# A minibinder against a virion structural protein

The target is a structural protein of a virus particle, or possibly one domain of it. Its binding site consists mostly of β-strands, with an exposed strand edge, a sheet face bearing both nonpolar and charged side chains, and adjoining loops.

Target sequence: MTPYDAFQDWLASILGEGYQYSRGMWVDHPSLDSAFIAAIQQTGGPPTQVDIRRLRFKVILLGPKGVRKHVVDVGNSIETLAQAALGDSVPCGAASVRAIGAPIGPGYTTENRAWYSLDLEVLY

Starting binder, 80 residues: GVIAVMEAVDKNGNTIDVLFEIKFDEDGNPSFHLHNANGPTPLSKEEARKILEDHEDEFREFFAENLDADLYDRIMAQLQ

Structure prediction before any mutation:
Amino acid sequence: MTPYDAFQDWLASILGEGYQYSRGMWVDHPSLDSAFIAAIQQTGGPPTQVDIRRLRFKVILLGPKGVRKHVVDVGNSIETLAQAALGDSVPCGAASVRAIGAPIGPGYTTENRAWYSLDLEVLY
Amino acid sequence: GVIAVMEAVDKNGNTIDVLFEIKFDEDGNPSFHLHNANGPTPLSKEEARKILEDHEDEFREFFAENLDADLYDRIMAQLQ
């Protein structure tokens, strides 16, 4: 199991059912119009020459396409994630997880998916 | 369309989170938007070309796996 896969499993355990997952790039098909999307991108984080055991993940949660009404649901989800990062549950094999800063948002896509982002750091 | 999460640098040198969006019309012509917390901004051909060039290997791999292996070159030809 890769660190990315472990992080995604941890994130899914926090968010519960209802999110479709992407590795940070996806085809936004009409079949996804009603979907909530969790995009996870592993970023470089701090200079790896100092500490290669620190991994950073950018999480972007998006609501369904429409009239922006789901911004509340997505906001609640990103806040739940931020609170979970303060707790004792960690991705498989990790020593700790923490949020880097506060959730950022809301933003809106051209088709009115509301979105929030949060950066997390996982220490191994 | 295609949506890609990425980081951008604003005019003050700060790193910000953005969504890069590619939409295709009925004739297959692309249009581009960059989304931040302040909403979507249409991109010029020059701005879109720079993003696609800066992330060329990632876009080529994604298009080949999920869409059409020739798509990157077709898009770039339209942005000249």
């Amino acid at each position: 199991m890769t660190p990315y896969d472990a992080f995604q499993d941890w994130l899914a355990s926090i968010l519960g059912e209802g999110y479709q997952y992407s590795r940070g790039m996806w085809v936004d098909h009409p079949s996804l119009d009603s979907a909530f999307i969790a995009a996870i991108q592993q970023t470089g984080g701090p200079p790896t020459q100092v500490d290669i055991r620190r991994l950073r993940f950018k999480v972007i949660l998006l609501g369904p396409k429409g009239v922006r009404k789901h911004v509340v649901d997505v906001g609640n989800s990103i806040e739940t994630l931020a609170q979970a990062a303060l707790g004792d549950s960690v991705p498989c094999g990790a020593a700790s997880v923490r949020a880097i800063g506060a959730p950022i948002g809301p933003g809106y896509t051209t088709e009115n998916r509301a979105w929030y982002s949060l950066d997390l750091e996982v220490l191994y | 369309g295609v949506i890609a999460v990425m980081e951008a640098v604003d005019k003050n040198g700060n790193t910000i989170d953005v969504l890069f969006e590619i939409k295709f019309d009925e004739d297959g012509n692309p249009s581009f938007h960059l989304h931040n917390a302040n909403g979507p901004t249409p991109l010029s051909k020059e701005e879109a070309r720079k993003i696609l060039e800066d992330h060329e290997d990632e876009f080529r791999e994604f298009f080949a796996e999920n869409l059409d292996a020739d798509l990157y070159d077709r898009i770039m030809a339209q942005l000249q």

All structures and effects on binding described here are computed, not measured. Every replacement is in the binder, and each mutant is built on and compared with the reference, the best design up to that point.

## The strand edge and the helix

With p.Ile3His/p.Ala4Val, predicted binding is weaker. In the starting binder's first strand, Ile3 pairs its backbone with target Trp26 and rests against Trp26 and Asp28, while Ala4 meets target Met25. A more polar residue at 3 or a branched one at 4 may disturb this fit, but the mutant cannot be placed reliably on the target.

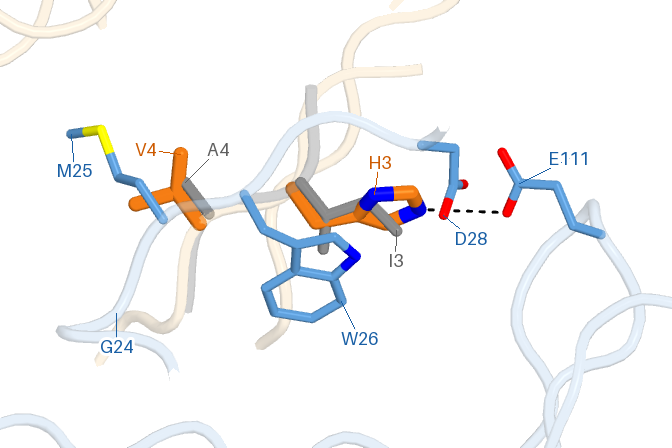
Replacements p.Ile3His/p.Ala4Val near target Met25, Trp26 and Asp28, with old side chains gray, new ones orange and target residues blue. Here and below, any dashes link polar atoms that lie close in one sampled model; the discussion ignores those that don't recur across predictions.

The pair p.Val2Arg/p.Phe62Leu is also expected to hurt. Binder Val2 only grazes the target, whereas Phe62, on the helix, covers target Met25, Trp26 and Val27. Losing that broad ring is a plausible cause, although the new arginine may contribute and the mutant's binding geometry is uncertain.

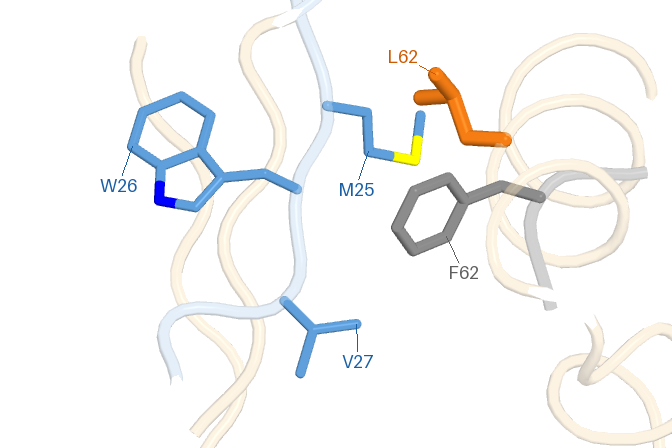
Replacement p.Phe62Leu, overlaid on the reference pose, beside target Met25, Trp26 and Val27.

For p.Met6Gln/p.Phe59Ile, predicted binding is reduced. Binder Met6 has marginal contact with target Gln41, and the helix residue Phe59 lies against target Met25. Aromatic rings pair well with methionine, so isoleucine may be a poorer partner, but no dependable model of this complex emerges. The starting design remains the reference.

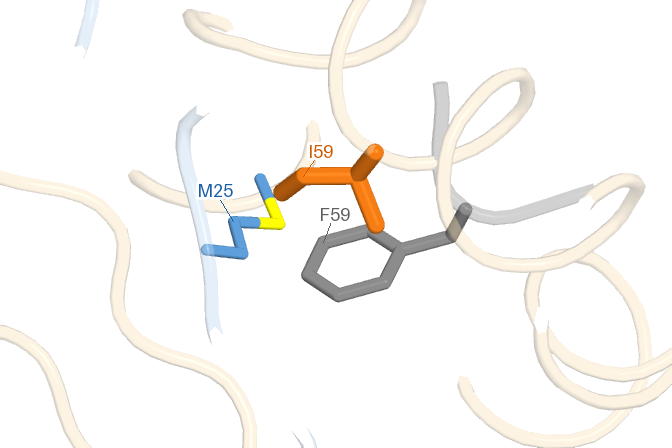
Replacement p.Phe59Ile beside target Met25.

## The threonine pair and the sheet face

The single replacement p.His35Ser makes predicted binding much stronger. In the binder's third strand, His35 hydrogen-bonds to the backbone of target Tyr108 and presses against Thr109 and Thr110. Serine keeps the bond and gives up the packing. Binder Glu21 and Pro40 now reach target Thr109, and Glu21 gains a bond to the Thr110 backbone while escaping the like charge of target Glu111. The smaller residue apparently lets its neighbours settle around the threonines. This mutant becomes the reference.

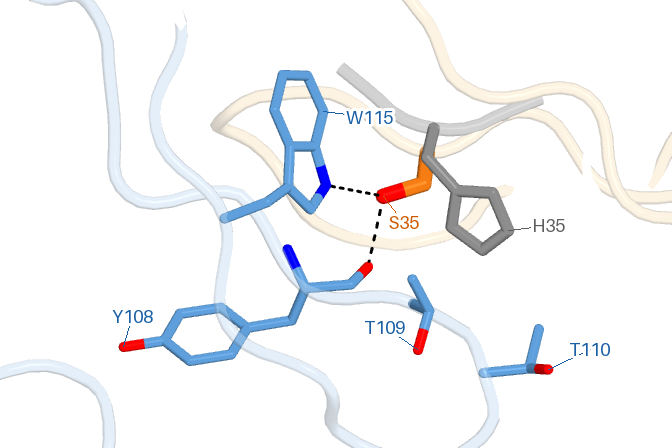
Replacement p.His35Ser with target Tyr108, Thr109 and Thr110.

The modelled interaction gets far weaker with p.Glu21Ser/p.Pro40Gln. On the binder's second strand, Ser21 scarcely reaches target Thr110 and loses the hydrogen bonds that glutamate makes there. On the fourth, Gln40 retains contact with target Thr110 but not Thr109. Binder Ser35 also loses its bond, suggesting that these contacts support one another.

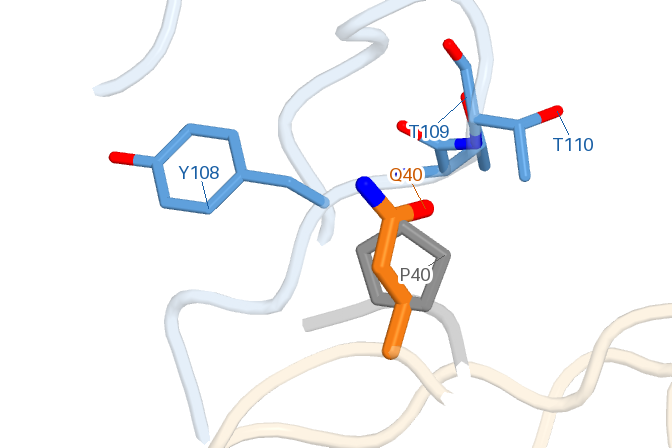
Replacement p.Pro40Gln with target Tyr108, Thr109 and Thr110.

Predicted binding is likewise greatly reduced by p.Val5Tyr/p.Leu19Val. Binder Val5 sits against target Gly24 and Ile60, with its backbone bonded to Gly24 and Gln41. Tyrosine extends toward target Lys58 and Ser117, losing the Gly24 packing and the Gln41 bond. Binder residue 19 touches target Trp115 either way. The ring may fit poorly, though its effect cannot be separated from that of shortening Leu19.

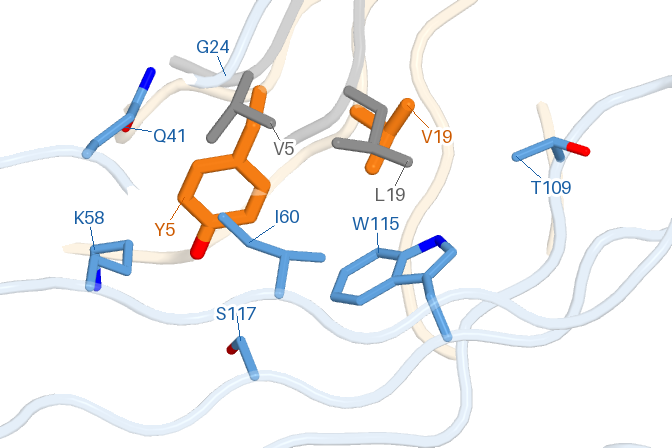
Replacements p.Val5Tyr/p.Leu19Val among target Gly24, Gln41, Lys58, Ile60 and Trp115.

The combination p.Asn36Phe/p.Pro40Ile is expected to help, and both replacements enter the reference. Binder Phe36, like the asparagine before it, only skims target Gly107 and Trp115. Binder Ile40 meets the same threonines as proline does. Isoleucine may suit their methyl groups better, but the contacts offer no clear explanation.

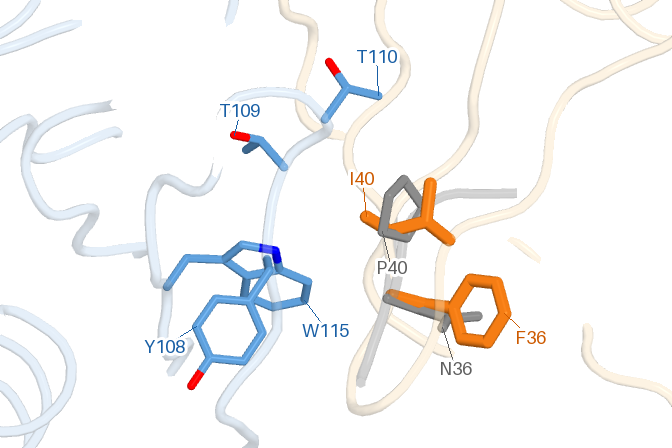
Replacements p.Asn36Phe/p.Pro40Ile near target Thr109, Thr110 and Trp115.

## The first strand and its surroundings

With p.Val5His/p.His33Gln, predicted binding is much weaker. Binder His5 hydrogen-bonds to target Gln41 and contacts Lys58 and Ile60, but no longer nestles against Gly24. Binder Gln33 preserves the histidine's contact with target Thr110. As with tyrosine, a rigid ring at position 5 is the likelier problem, despite its hydrogen bond.

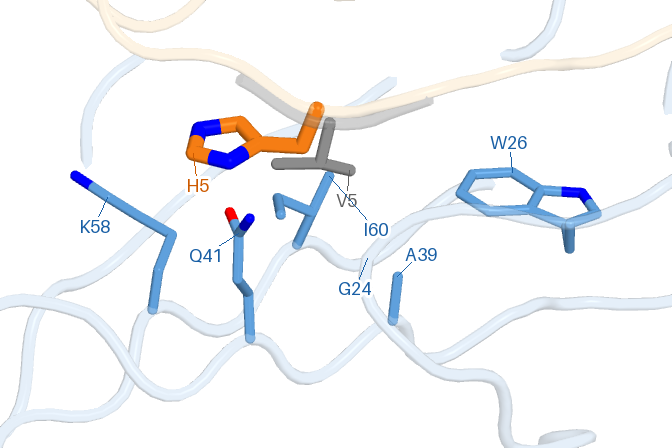
Replacement p.Val5His among target Gly24, Gln41, Lys58 and Ile60.

The replacement p.Val2Ile leaves predicted binding essentially unchanged and is not kept. In this reference, binder Val2 leans on target Met25, whereas isoleucine brushes Met25, Trp26 and Asp28. The extra carbon seems to find nothing useful to fill.

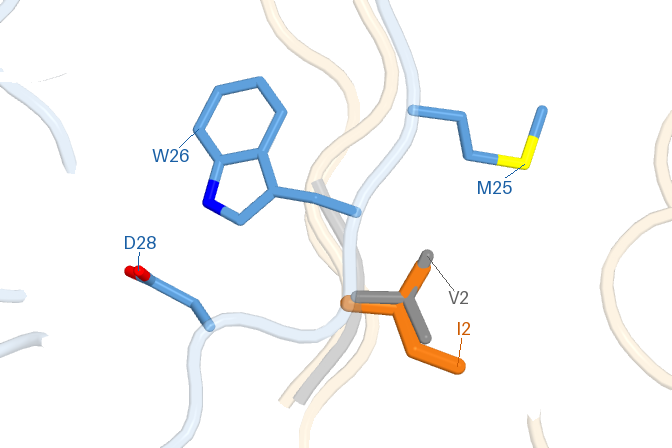
Replacement p.Val2Ile near target Met25, Trp26 and Asp28.

Predicted binding is improved by p.Val5Met/p.Phe36Ser, which becomes the reference. Binder Met5 keeps the backbone bond to target Gly24 and the packing against Gly24 and Ile60. It loses the bond to target Gln41 but adds packing with Ala39, Gln41 and Lys58. A flexible nonpolar chain can probably follow this surface better than a ring can. Binder Ser36 stays as peripheral as phenylalanine, so methionine is the likelier contributor, although neither replacement is tested alone.

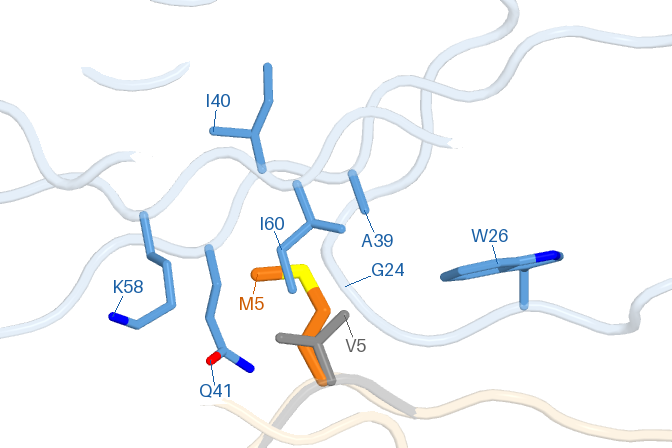
Replacement p.Val5Met among target Gly24, Ala39, Gln41, Lys58 and Ile60.

The mutant p.Phe62Tyr/p.Asn66Leu has a weaker modelled interaction. Where binder Phe62 spans target Met25, Trp26 and Val27, tyrosine holds only Met25. Further along the helix, binder Asn66 lightly touches target Val27, while leucine finds no lasting partner. The tyrosine hydroxyl may be hard to accommodate on this nonpolar patch.

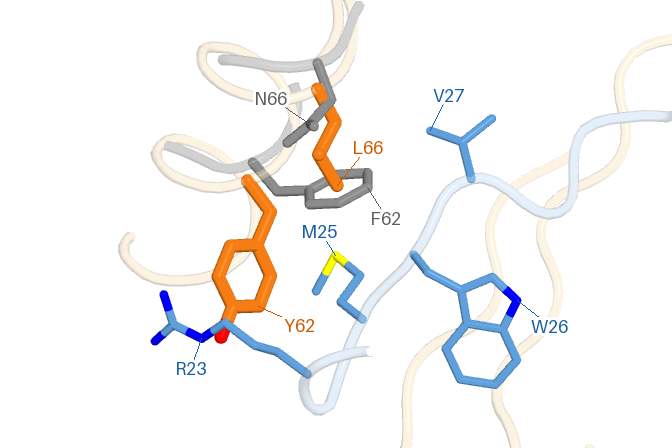
Replacements p.Phe62Tyr/p.Asn66Leu near target Met25, Trp26 and Val27.

## The charged patch

With p.Glu7Gln, predicted binding is about the same, and the reference retains glutamate. Binder Glu7 forms a salt bridge with target Lys58, which neutral glutamine hardly touches. This ion pair seems to contribute little, perhaps because the cost of shedding water offsets its attraction.

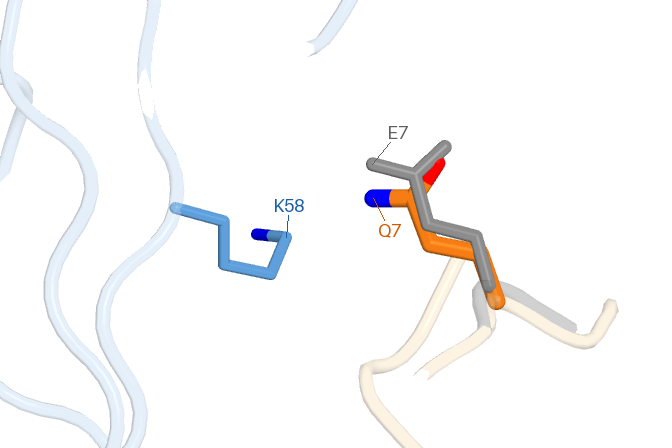
Replacement p.Glu7Gln beside target Lys58.

The pair p.Val2Ile/p.Asp17Phe is expected to hurt. Binder residue 2 stays against target Met25, and its earlier neutral result points to position 17. There, on the second strand, aspartate forms a salt bridge with target Lys58, hydrogen-bonds to Ser117 and contacts Trp115. Phenylalanine merely rests on Lys58, and the Glu7 salt bridge and Ser35 hydrogen bond of the binder also disappear. These losses appear to outweigh any relief of repulsion from target Asp119.

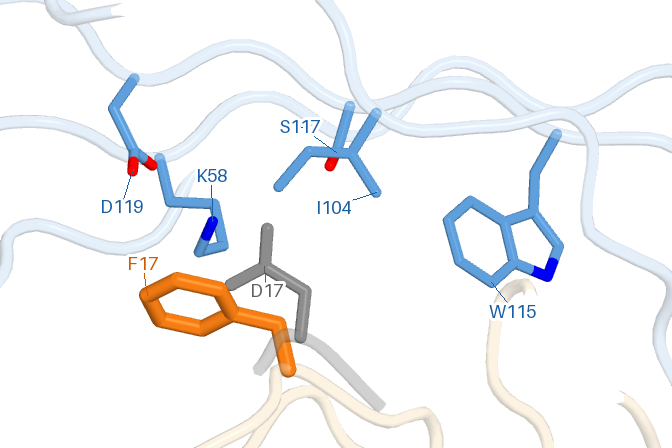
Replacement p.Asp17Phe among target Lys58, Trp115, Ser117 and Asp119.

## Packing across the binder's sheet

Predicted binding is reduced in p.Leu19Ile/p.Ile40Asp. Binder Ile19 keeps the contact with target Trp115 and adds Ile60. Binder Asp40, however, largely gives up the packing that isoleucine makes with target Tyr108 and Thr110 in this reference. A short, charged side chain probably suits that surface poorly.

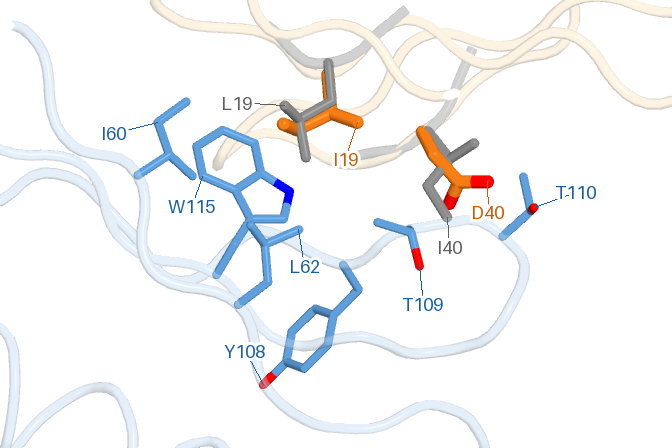
Replacements p.Leu19Ile/p.Ile40Asp with target Ile60, Tyr108, Thr110 and Trp115.

For p.Met5Gln/p.Ser35Leu, the modelled interaction gets much weaker. Binder Gln5, similar to methionine in length but polar, loses the backbone bond to target Gly24 and most of the surrounding packing, lying against Thr43 and Lys58. Binder Leu35 contacts target Trp115 but has no hydroxyl to bond with Tyr108. The whole binder shifts, and either replacement could be responsible.

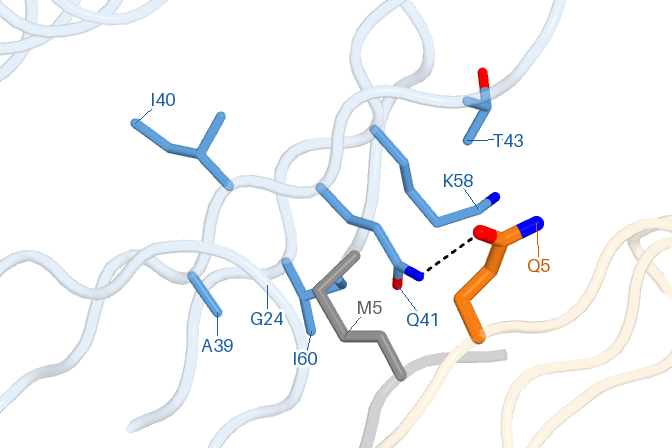
Replacement p.Met5Gln among target Gly24, Gln41, Thr43, Lys58 and Ile60.

On its own, p.Ala4Tyr is expected to hurt greatly. Both side chains contact target Met25, and the only new interaction brings binder Glu7 near the like-charged target Asp119. Crowding at the paired strands is possible, but the contacts do not account for so large an effect.

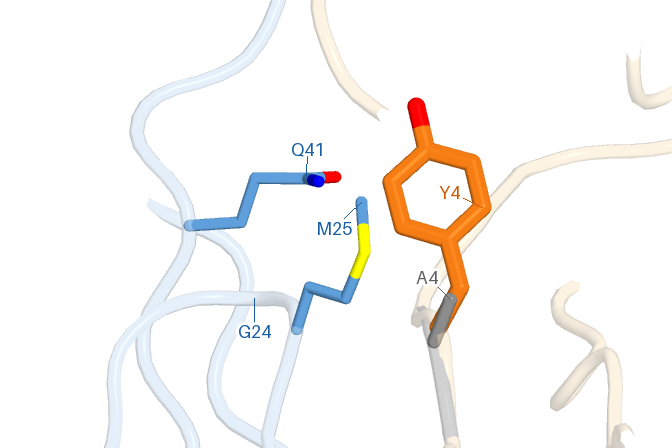
Replacement p.Ala4Tyr near target Gly24, Met25 and Gln41.

## The interface as a whole

The best design is the reference established by p.Val5Met/p.Phe36Ser. Relative to the start it carries p.Val5Met/p.His35Ser/p.Asn36Ser/p.Pro40Ile, and its predicted binding is much stronger.

Final sequence: GVIAMMEAVDKNGNTIDVLFEIKFDEDGNPSFHLSSANGITPLSKEEARKILEDHEDEFREFFAENLDADLYDRIMAQLQ

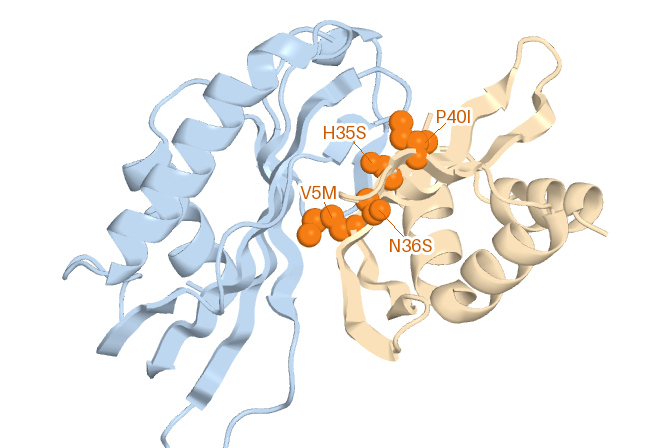
The final complex, with the target pale blue, the binder pale orange and side chains that differ from the start as orange spheres.

The predictions favor a binder whose residues 1, 3 and 5 pair through their backbones with target Asp28, Trp26 and Gly24. The preferred side chains are isoleucine at 3, a small residue at 4 and flexible, nonpolar methionine at 5, with phenylalanines at 59 and 62 covering the patch around target Met25. Near the target's threonines, they favor Glu21 for hydrogen bonding, a small hydroxyl-bearing residue at 35 and a nonpolar one at 40. Opposite target Lys58, binder Asp17 appears more important than Glu7, while positions 2 and 7 tolerate conservative replacements.

The predictions disfavor bulk at binder positions 4 and 35, rings or a polar amide at 5, polar or charged residues at 40, and loss of the carboxylates at 17 and 21. The size preferences at 4 and 35 have the most direct support, since the other unfavorable replacements all occur in pairs.